Substitutions in a minibinder against S-adenosylmethionine decarboxylase

The target was the S-adenosylmethionine decarboxylase proenzyme from Pseudomonadota, the precursor of an enzyme of polyamine synthesis. The binding site lay along a strand near its C-terminus and took in one face of a neighboring helix.

Target sequence: MERAATPGRTEFPDSEPHDEQGEAASTDWVDAALTPDSQDTGETESLDFFIEKDGQVYAGTHLIIDLWQASRLDDPEHIETSLIRAAEEAGATVLSSDFHIFTPNNGVSGVVVLAESHISIHTWPERSFAALDVFMCGEAEPMKTIPRFKEAFAPKQVTLQEIKRGLHV

Starting minibinder, 70 residues: VRLLVDPALGVEVIPLDPDADLDVYVKVDDGLIFVRITDADGNANYLWTRDEYAALIDFLRRNGFIARRR

Predicted starting complex, target first:
């Protein structure tokens, strides 16, 4: 399955999020744009680094990603380029990165540091397996990294956990 | 438990705990199987696999579901 395997309807993991009932968002952005000092929402003042959505307050979204039967896992330049592009497609800002290749199997371990947190990867080319995690706060959309990883590494199977971090319930 | 399972899967999905607050979505398209299991907080577990019935069975069992062919 490419990310195009019925992505427009329900197959896109995040393509049908209309259901979180955020339709009231139309009120927020209009008034905020017109009144420079009217940002008193009655909430705690930490608006620039915590998410408040649908009655929940949390720090960000963490994706724990396993790629099975994947390829190009021993090419640190390809891996670095792919992760940076994935971050940018998710709306994140790349600050730095660091990647190391390990003998004898040429596994790669690396991290991309973002203004919004990070992406990390470790690969096992000898098992055709990669473990990634994507953590993004703010307005970035970490689920948008998944199509890029599928294109970059061509896995035949993906498992993914999507976790709200810092959730106050 | 709320289930929306593509009839093309050919598998009955049975929750071990029918009262769990979970949404299960399964879609099959051209041999690709997509599963999303979402809890009440909006946390979710996903599987994306091609033609790997065993992977589907294992994923469902780890998430509290029994799968049986019809």
């Amino acid at each position: 399955m490419e990310r195009a395997a019925t992505p427009g309807r329900t197959e896109f993991p995040d393509s049908e999020p209309h259901d979180e009932q955020g339709e009231a968002a139309s009120t927020d952005w209009v008034d905020a744009a017109l009144t420079p000092d009217s940002q008193d929402t009655g909430e705690t003042e930490s608006l620039d680094f915590f998410i408040e959505k649908d009655g929940q307050v949390y720090a960000g979204t963490h994706l724990i990603i396993d790629l099975w039967q994947a390829s190009r896992l021993d090419d640190p330049e390809h891996i670095e380029t792919s992760l940076i592009r994935a971050a940018e497609e998710a709306g994140a800002t790349v600050l730095s990165s660091d990647f190391h290749i390990f003998t004898p199997n040429n596994g790669v371990s690396g991290v991309v540091v973002l203004a919004e947190s990070h992406i990390s990867i470790h690969t096992w080319p000898e098992r055709s397996f990669a473990a990634l995690d994507v953590f993004m706060c703010g307005e970035a959309e970490p689920m948008k990294t998944i199509p890029r990883f599928k294109e970059a590494f061509a896995p035949k199977q993906v498992t993914l956990q999507e976790i709200k971090r810092g959730l106050h319930v | 438990v709320r289930l929306l399972v593509d009839p093309a899967l050919g598998v009955e999905v049975i929750p071990l705990d029918p009262d769990a607050d979970l949404d299960v979505y399964v879609k099959v398209d051209d041999g690709l199987i997509f599963v999303r299991i979402t809890d009440a907080d909006g946390n979710a577990n996903y599987l994306w696999t091609r033609d790997e019935y065993a992977a589907l069975i294992d994923f469902l069992r780890r998430n509290g579901f029994i799968a049986r062919r019809r």

All structures and effects on binding described here were computed rather than measured, and they may be mistaken.

In the starting model, the binder's fifth strand paired with the target strand, with backbone hydrogen bonds joining binder A44, Y46 and W48 to target E162, L160 and V158, respectively. Each round altered the reference, meaning the best design so far, and was judged against it. Substitutions always refer to the binder.

In round 1, R36M+Y46V lowered predicted affinity sharply. Binder Y46 had rested against target M143 and L160 and formed a hydrogen bond with E162. Valine kept the backbone pairing and the contact with L160 but reached neither M143 nor E162. The binder also shifted, and its T49 lost a hydrogen bond to target Q157. Position 36, on the fourth strand, had no consistent contact as either residue, so the short valine was the likelier cause, although the substitutions were not tested separately.

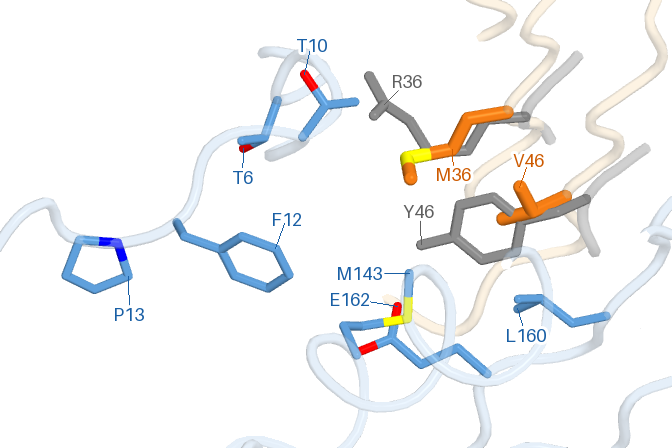
R36M+Y46V near target M143, L160 and E162, with old side chains in gray, new ones in orange and target residues in blue. Throughout, dashed lines are the polar contacts of just the one model drawn; the discussion ignores those that don't recur across predictions.

Round 2 tested D41Y, and predicted binding was greatly reduced. From the loop before the fifth strand, binder D41 had made backbone hydrogen bonds with target Q56 and K164 and lain against L167. The variant could not be placed reliably on the target. Aspartate often stabilizes tight turns, and a bulky ring may have disturbed the shape this loop needed.

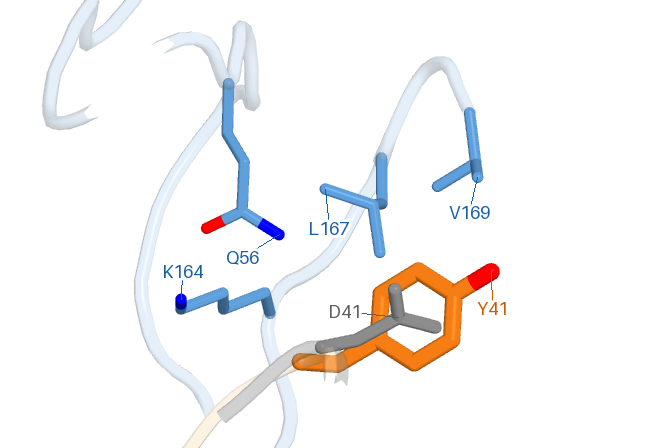
D41Y laid onto the reference pose, beside target Q56, K164 and L167.

With N43F+A55G in round 3, predicted affinity was much lower. Binder N43, on the fifth strand, had hydrogen-bonded to the backbone of target K164, while A55, in the binder's first helix, only grazed target Q157. No dependable model of the new complex emerged. A phenylalanine side chain cannot replace that hydrogen bond, and glycine tends to weaken helices, so either substitution could have contributed.

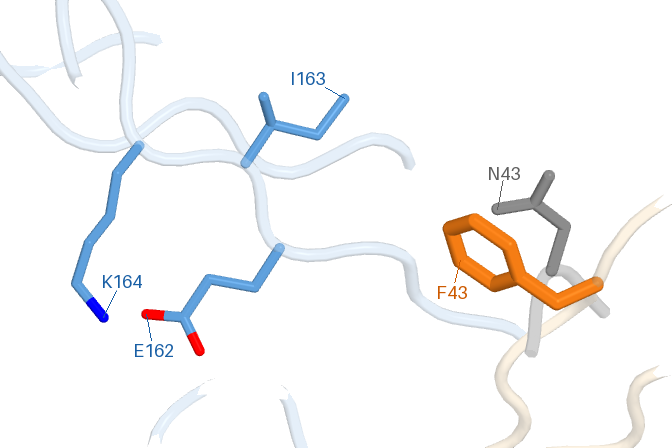
N43F with target E162, I163 and K164.

N45M, in round 4, left predicted binding essentially unchanged. This fifth-strand side chain exchanged a hydrogen bond to target Q161 for packing against the same residue, with some movement of the binder. The polar and nonpolar contacts appeared to be of similar value, and the starting design remained the reference.

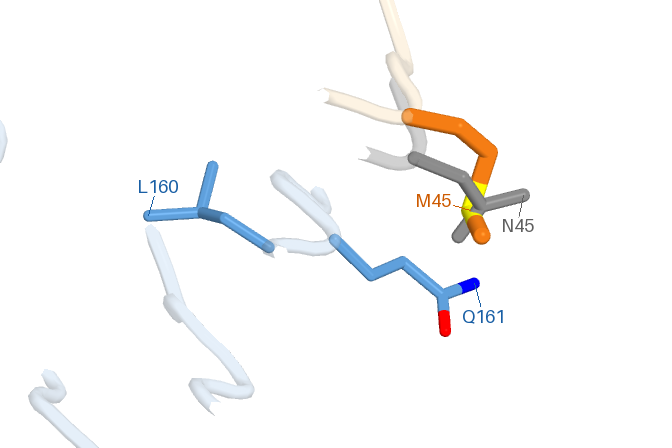
N45M beside target L160 and Q161.

Round 5 combined F34V+L47N and gave a large drop in predicted affinity. Binder L47, on the pairing strand, had leaned on target Q157, whereas F34, on the fourth strand, had no lasting contact with the target. The variant's placement was uncertain. Shrinking F34 may have loosened the binder's own fold, and asparagine is both more polar and less suited to a strand than leucine, but these effects could not be told apart.

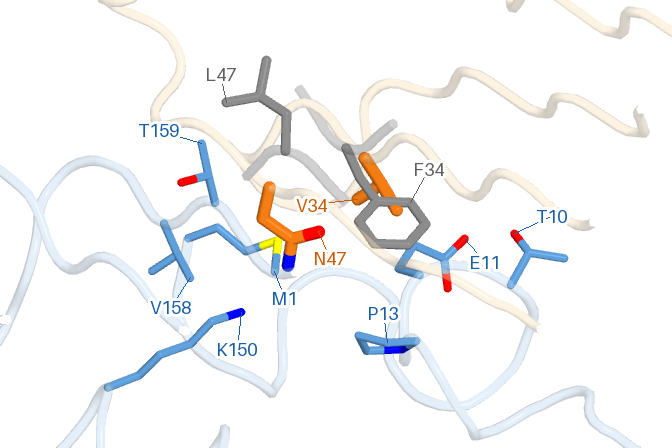
F34V+L47N superimposed on the reference pose, with target K150, V158 and T159.

In round 6, L32D improved predicted binding. Neither residue at this loop position touched the target consistently. The binder shifted, however, bringing its W48 against target K156 and breaking the hydrogen bond from its T49 to target Q157. An acidic group might suit a site bearing several lysines, but these contacts did not clearly explain the gain. L32D was carried forward in the new reference.

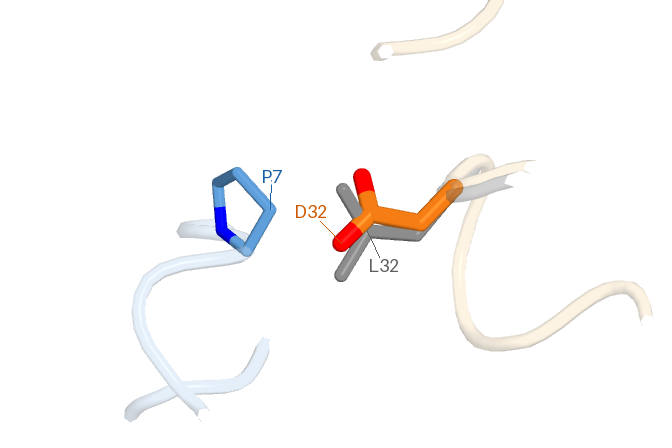
L32D near target P7, with the previous binder laid onto the new pose.

Round 7 introduced A44R, for which predicted affinity was far lower. Binder A44 had paired with target E162 through the backbone alone. Although arginine could in principle attract that glutamate, the variant had no reliable bound arrangement, leaving no contacts from which to explain the loss.

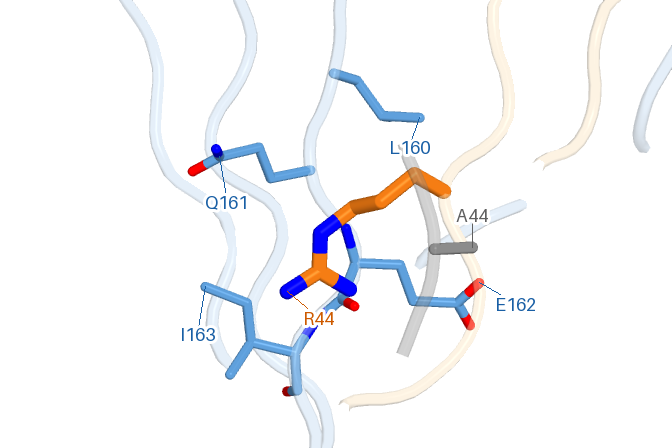
A44R laid onto the reference pose, opposite target L160, Q161, E162 and I163.

N43Y, in round 8, reduced predicted binding severely. The complex could not be modelled with confidence, as had happened with phenylalanine here, but this time no second substitution was involved. Together, the results suggested that the small amide of binder N43, bonded to the backbone of target K164, filled a role that an aromatic ring could not.

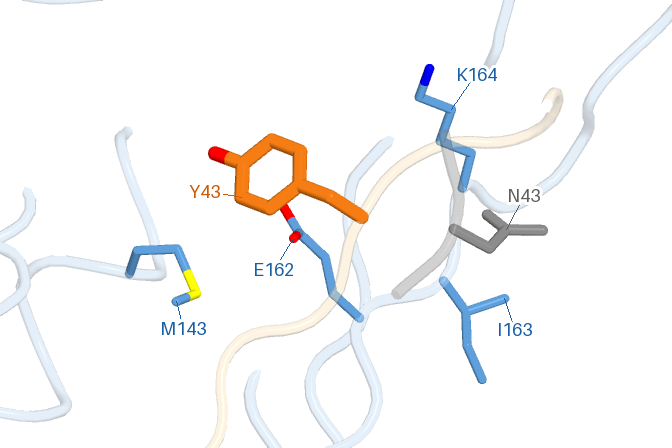
N43Y superimposed on the reference pose, near target E162, I163 and K164.

Round 9 tested K27Y+Y46L, and predicted affinity stayed about level. In a binder loop, K27 gave up a salt bridge to target D28, and the tyrosine lay against target P13. Binder L46 kept the backbone bond and packing with target L160, lost M143 and E162, and met target F12. Leucine may have supplied more useful nonpolar surface than valine had, but the binder sat in a different orientation and carried a second substitution, so leucine was not shown to equal tyrosine. Neither change was kept.

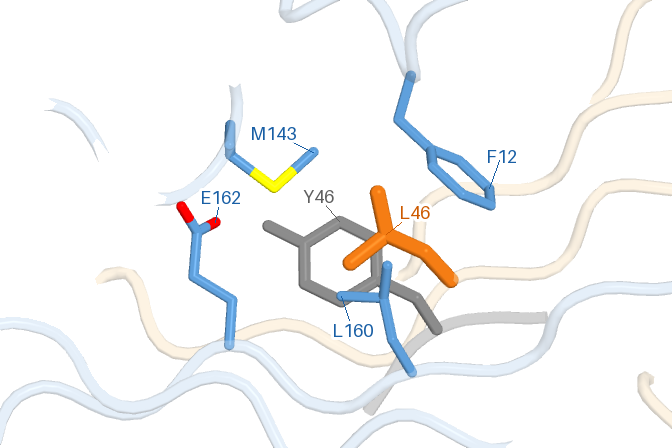
Y46L among target F12, M143, L160 and E162.

Round 10 brought K27G+V28R, and predicted affinity was higher. The salt bridge from binder K27 to target D28 disappeared again, and neither new loop residue held a contact with the target. Instead the binder moved, and its D32 formed a salt bridge with target K150. Binder W48 left target K156 and Q157 and gained I146 and L160, nonpolar partners well suited to an indole ring. The altered loop may have allowed this seating, although neither substitution could be credited alone. Both joined L32D in the reference.

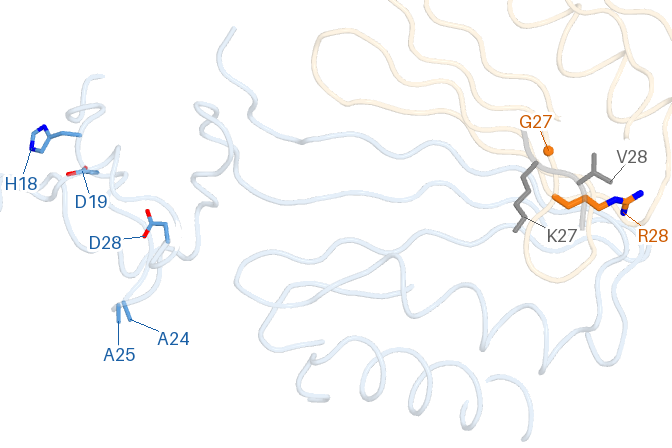
K27G+V28R near target H18, D19, A24, A25 and D28.

In round 11, A44K made no appreciable difference to predicted binding. The lysine preserved the backbone bond to target E162 and lay along that residue, while binder Y46 lost its own packing there, so one contact may simply have replaced another. Because lysine was tolerated, length and positive charge alone could not account for the arginine result, which had also come from an earlier reference. Alanine was retained.

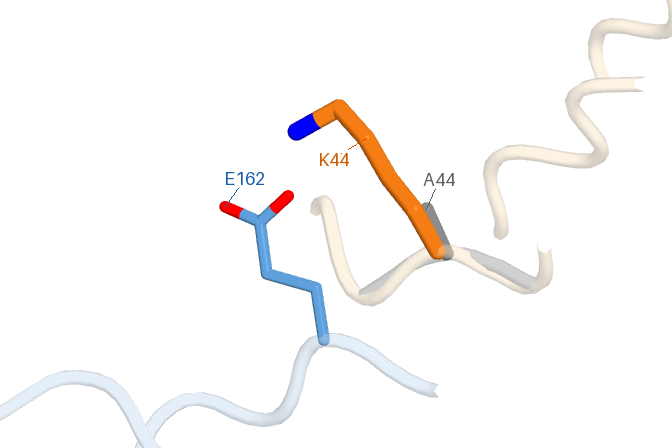
A44K beside target E162.

E52N, in round 12, raised predicted affinity. Binder E52, in the loop after the pairing strand, had made no regular contact with the target. Asparagine only brushed target Q157, but binder T49 regained its hydrogen bond to that glutamine. A shorter, neutral side chain may have helped this end of the strand settle. The variant became the reference.

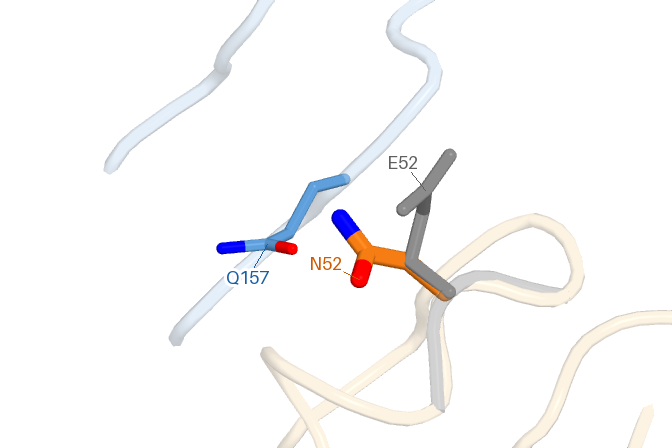
E52N near target Q157, with the previous binder laid onto the new pose.

Round 13 paired R50Q+Y53L, with predicted binding about the same as before. At loop position 50, glutamine reproduced both the backbone hydrogen bond and the packing that arginine had made with target K156, suggesting that these did not require a charge. Binder position 53, in the first helix, had no persistent target contact in either form. The reference stood.

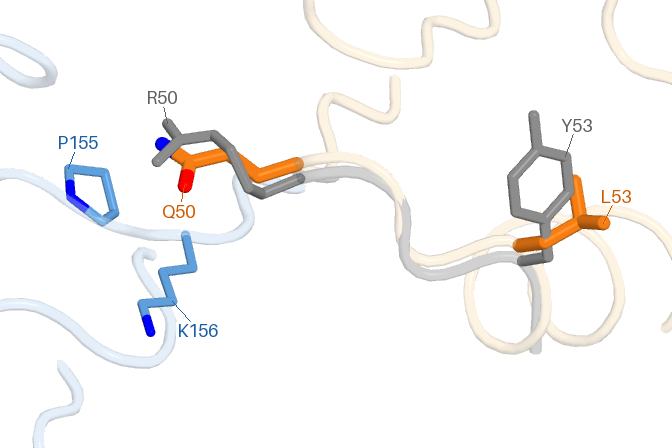
R50Q+Y53L with target P155 and K156.

In round 14, L47H reduced predicted binding. Histidine still lay against target Q157, added a hydrogen bond to it and reached T159. However, binder T49 lost its hydrogen bond and packing with Q157, and binder R50 no longer rested against target K156. The histidine seemed to compete with T49 for the same glutamine, showing how a residue can gain contacts at its neighbors' expense. Leucine stayed.

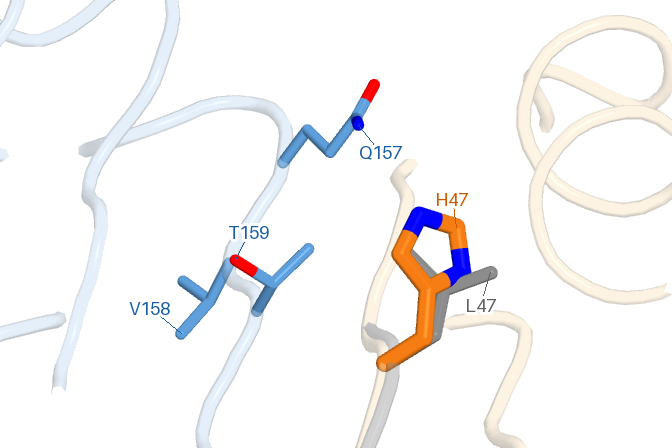
L47H opposite target Q157, V158 and T159.

W48Q, in round 15, gave lower predicted affinity. The binder's tryptophan had spanned I146 and K150 on the target helix and V158 and L160 on the target strand. Glutamine kept the backbone bond to V158 and hydrogen-bonded to K150, but the packing was gone. The binder shifted, and its Y46 lost packing with target E162. A polar contact evidently did not make up for the broad ring, and the substitution was dropped.

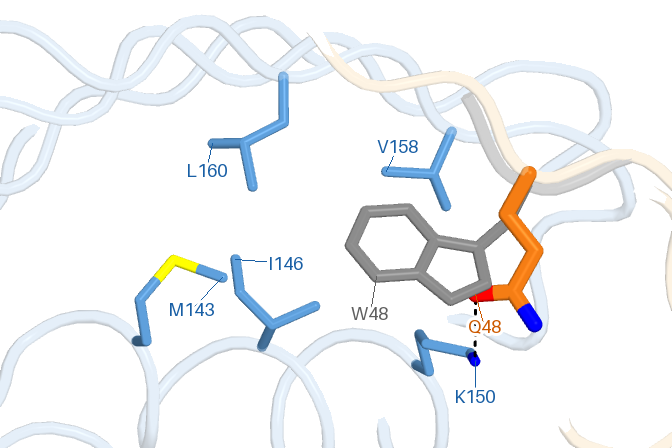
W48Q among target I146, K150, V158 and L160.

Round 16 tested N45I, which left predicted affinity roughly where it was. In this reference, binder N45 made only glancing contact with target L160 and Q161. Isoleucine packed against Q161, as methionine had, again without clear benefit, and it was not adopted.

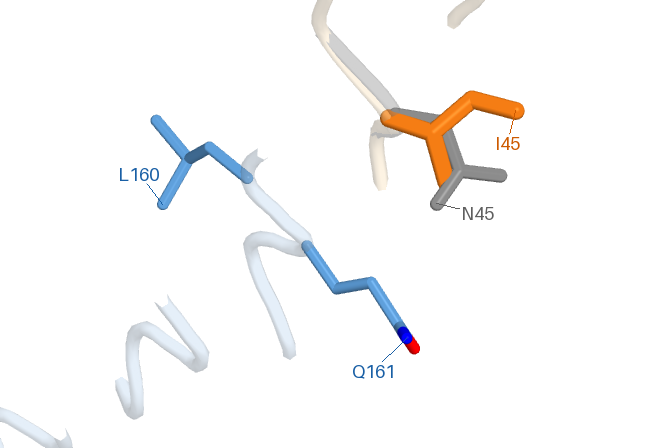
N45I next to target L160 and Q161.

The best design of the series was the round 12 variant, carrying K27G+V28R+L32D+E52N. Its predicted affinity was much higher than that of the start, and its interface was modelled with confidence.

Final sequence: VRLLVDPALGVEVIPLDPDADLDVYVGRDDGDIFVRITDADGNANYLWTRDNYAALIDFLRRNGFIARRR

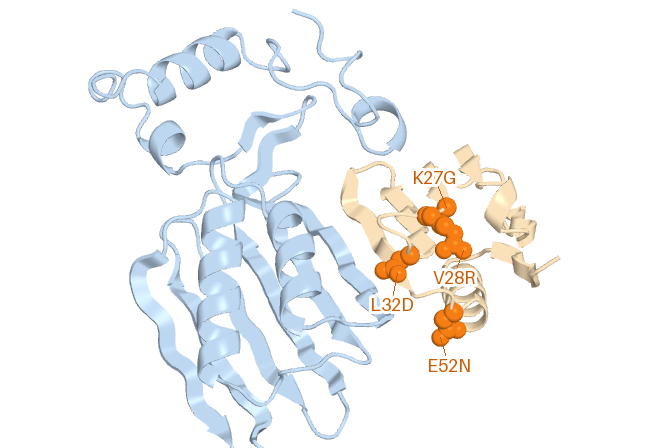
The final complex, with the target in pale blue, the binder in pale orange and the side chains that differ from the start as orange spheres.

Overall, the predictions favored a binder that paired with the target strand from K156 to E162 through the backbones of binder positions 44, 46, 48 and 50. They favored a large aromatic residue, W48, bridging the target's strand and helix, and a sizeable side chain at 46, where tyrosine covered target M143 and L160 and bonded to E162. At one end, the small polar binder residues D41 and N43 held the region around target K164. At the other, nonpolar L47 and the hydrogen-bonding T49 of the binder shared target Q157.

Binder position 45 accepted polar or nonpolar residues, and position 50 did not appear to need its charge. The predicted gains came from the binder's loops, with aspartate at 32, asparagine at 52 and the G27 and R28 pair, apparently by adjusting how the strand was seated. The predictions disfavored aromatic rings at binder positions 41 and 43, arginine at 44 (though not lysine), histidine at 47 and glutamine at 48. Valine at 46 and asparagine at 47 were also suspect, but each was tested only alongside another substitution.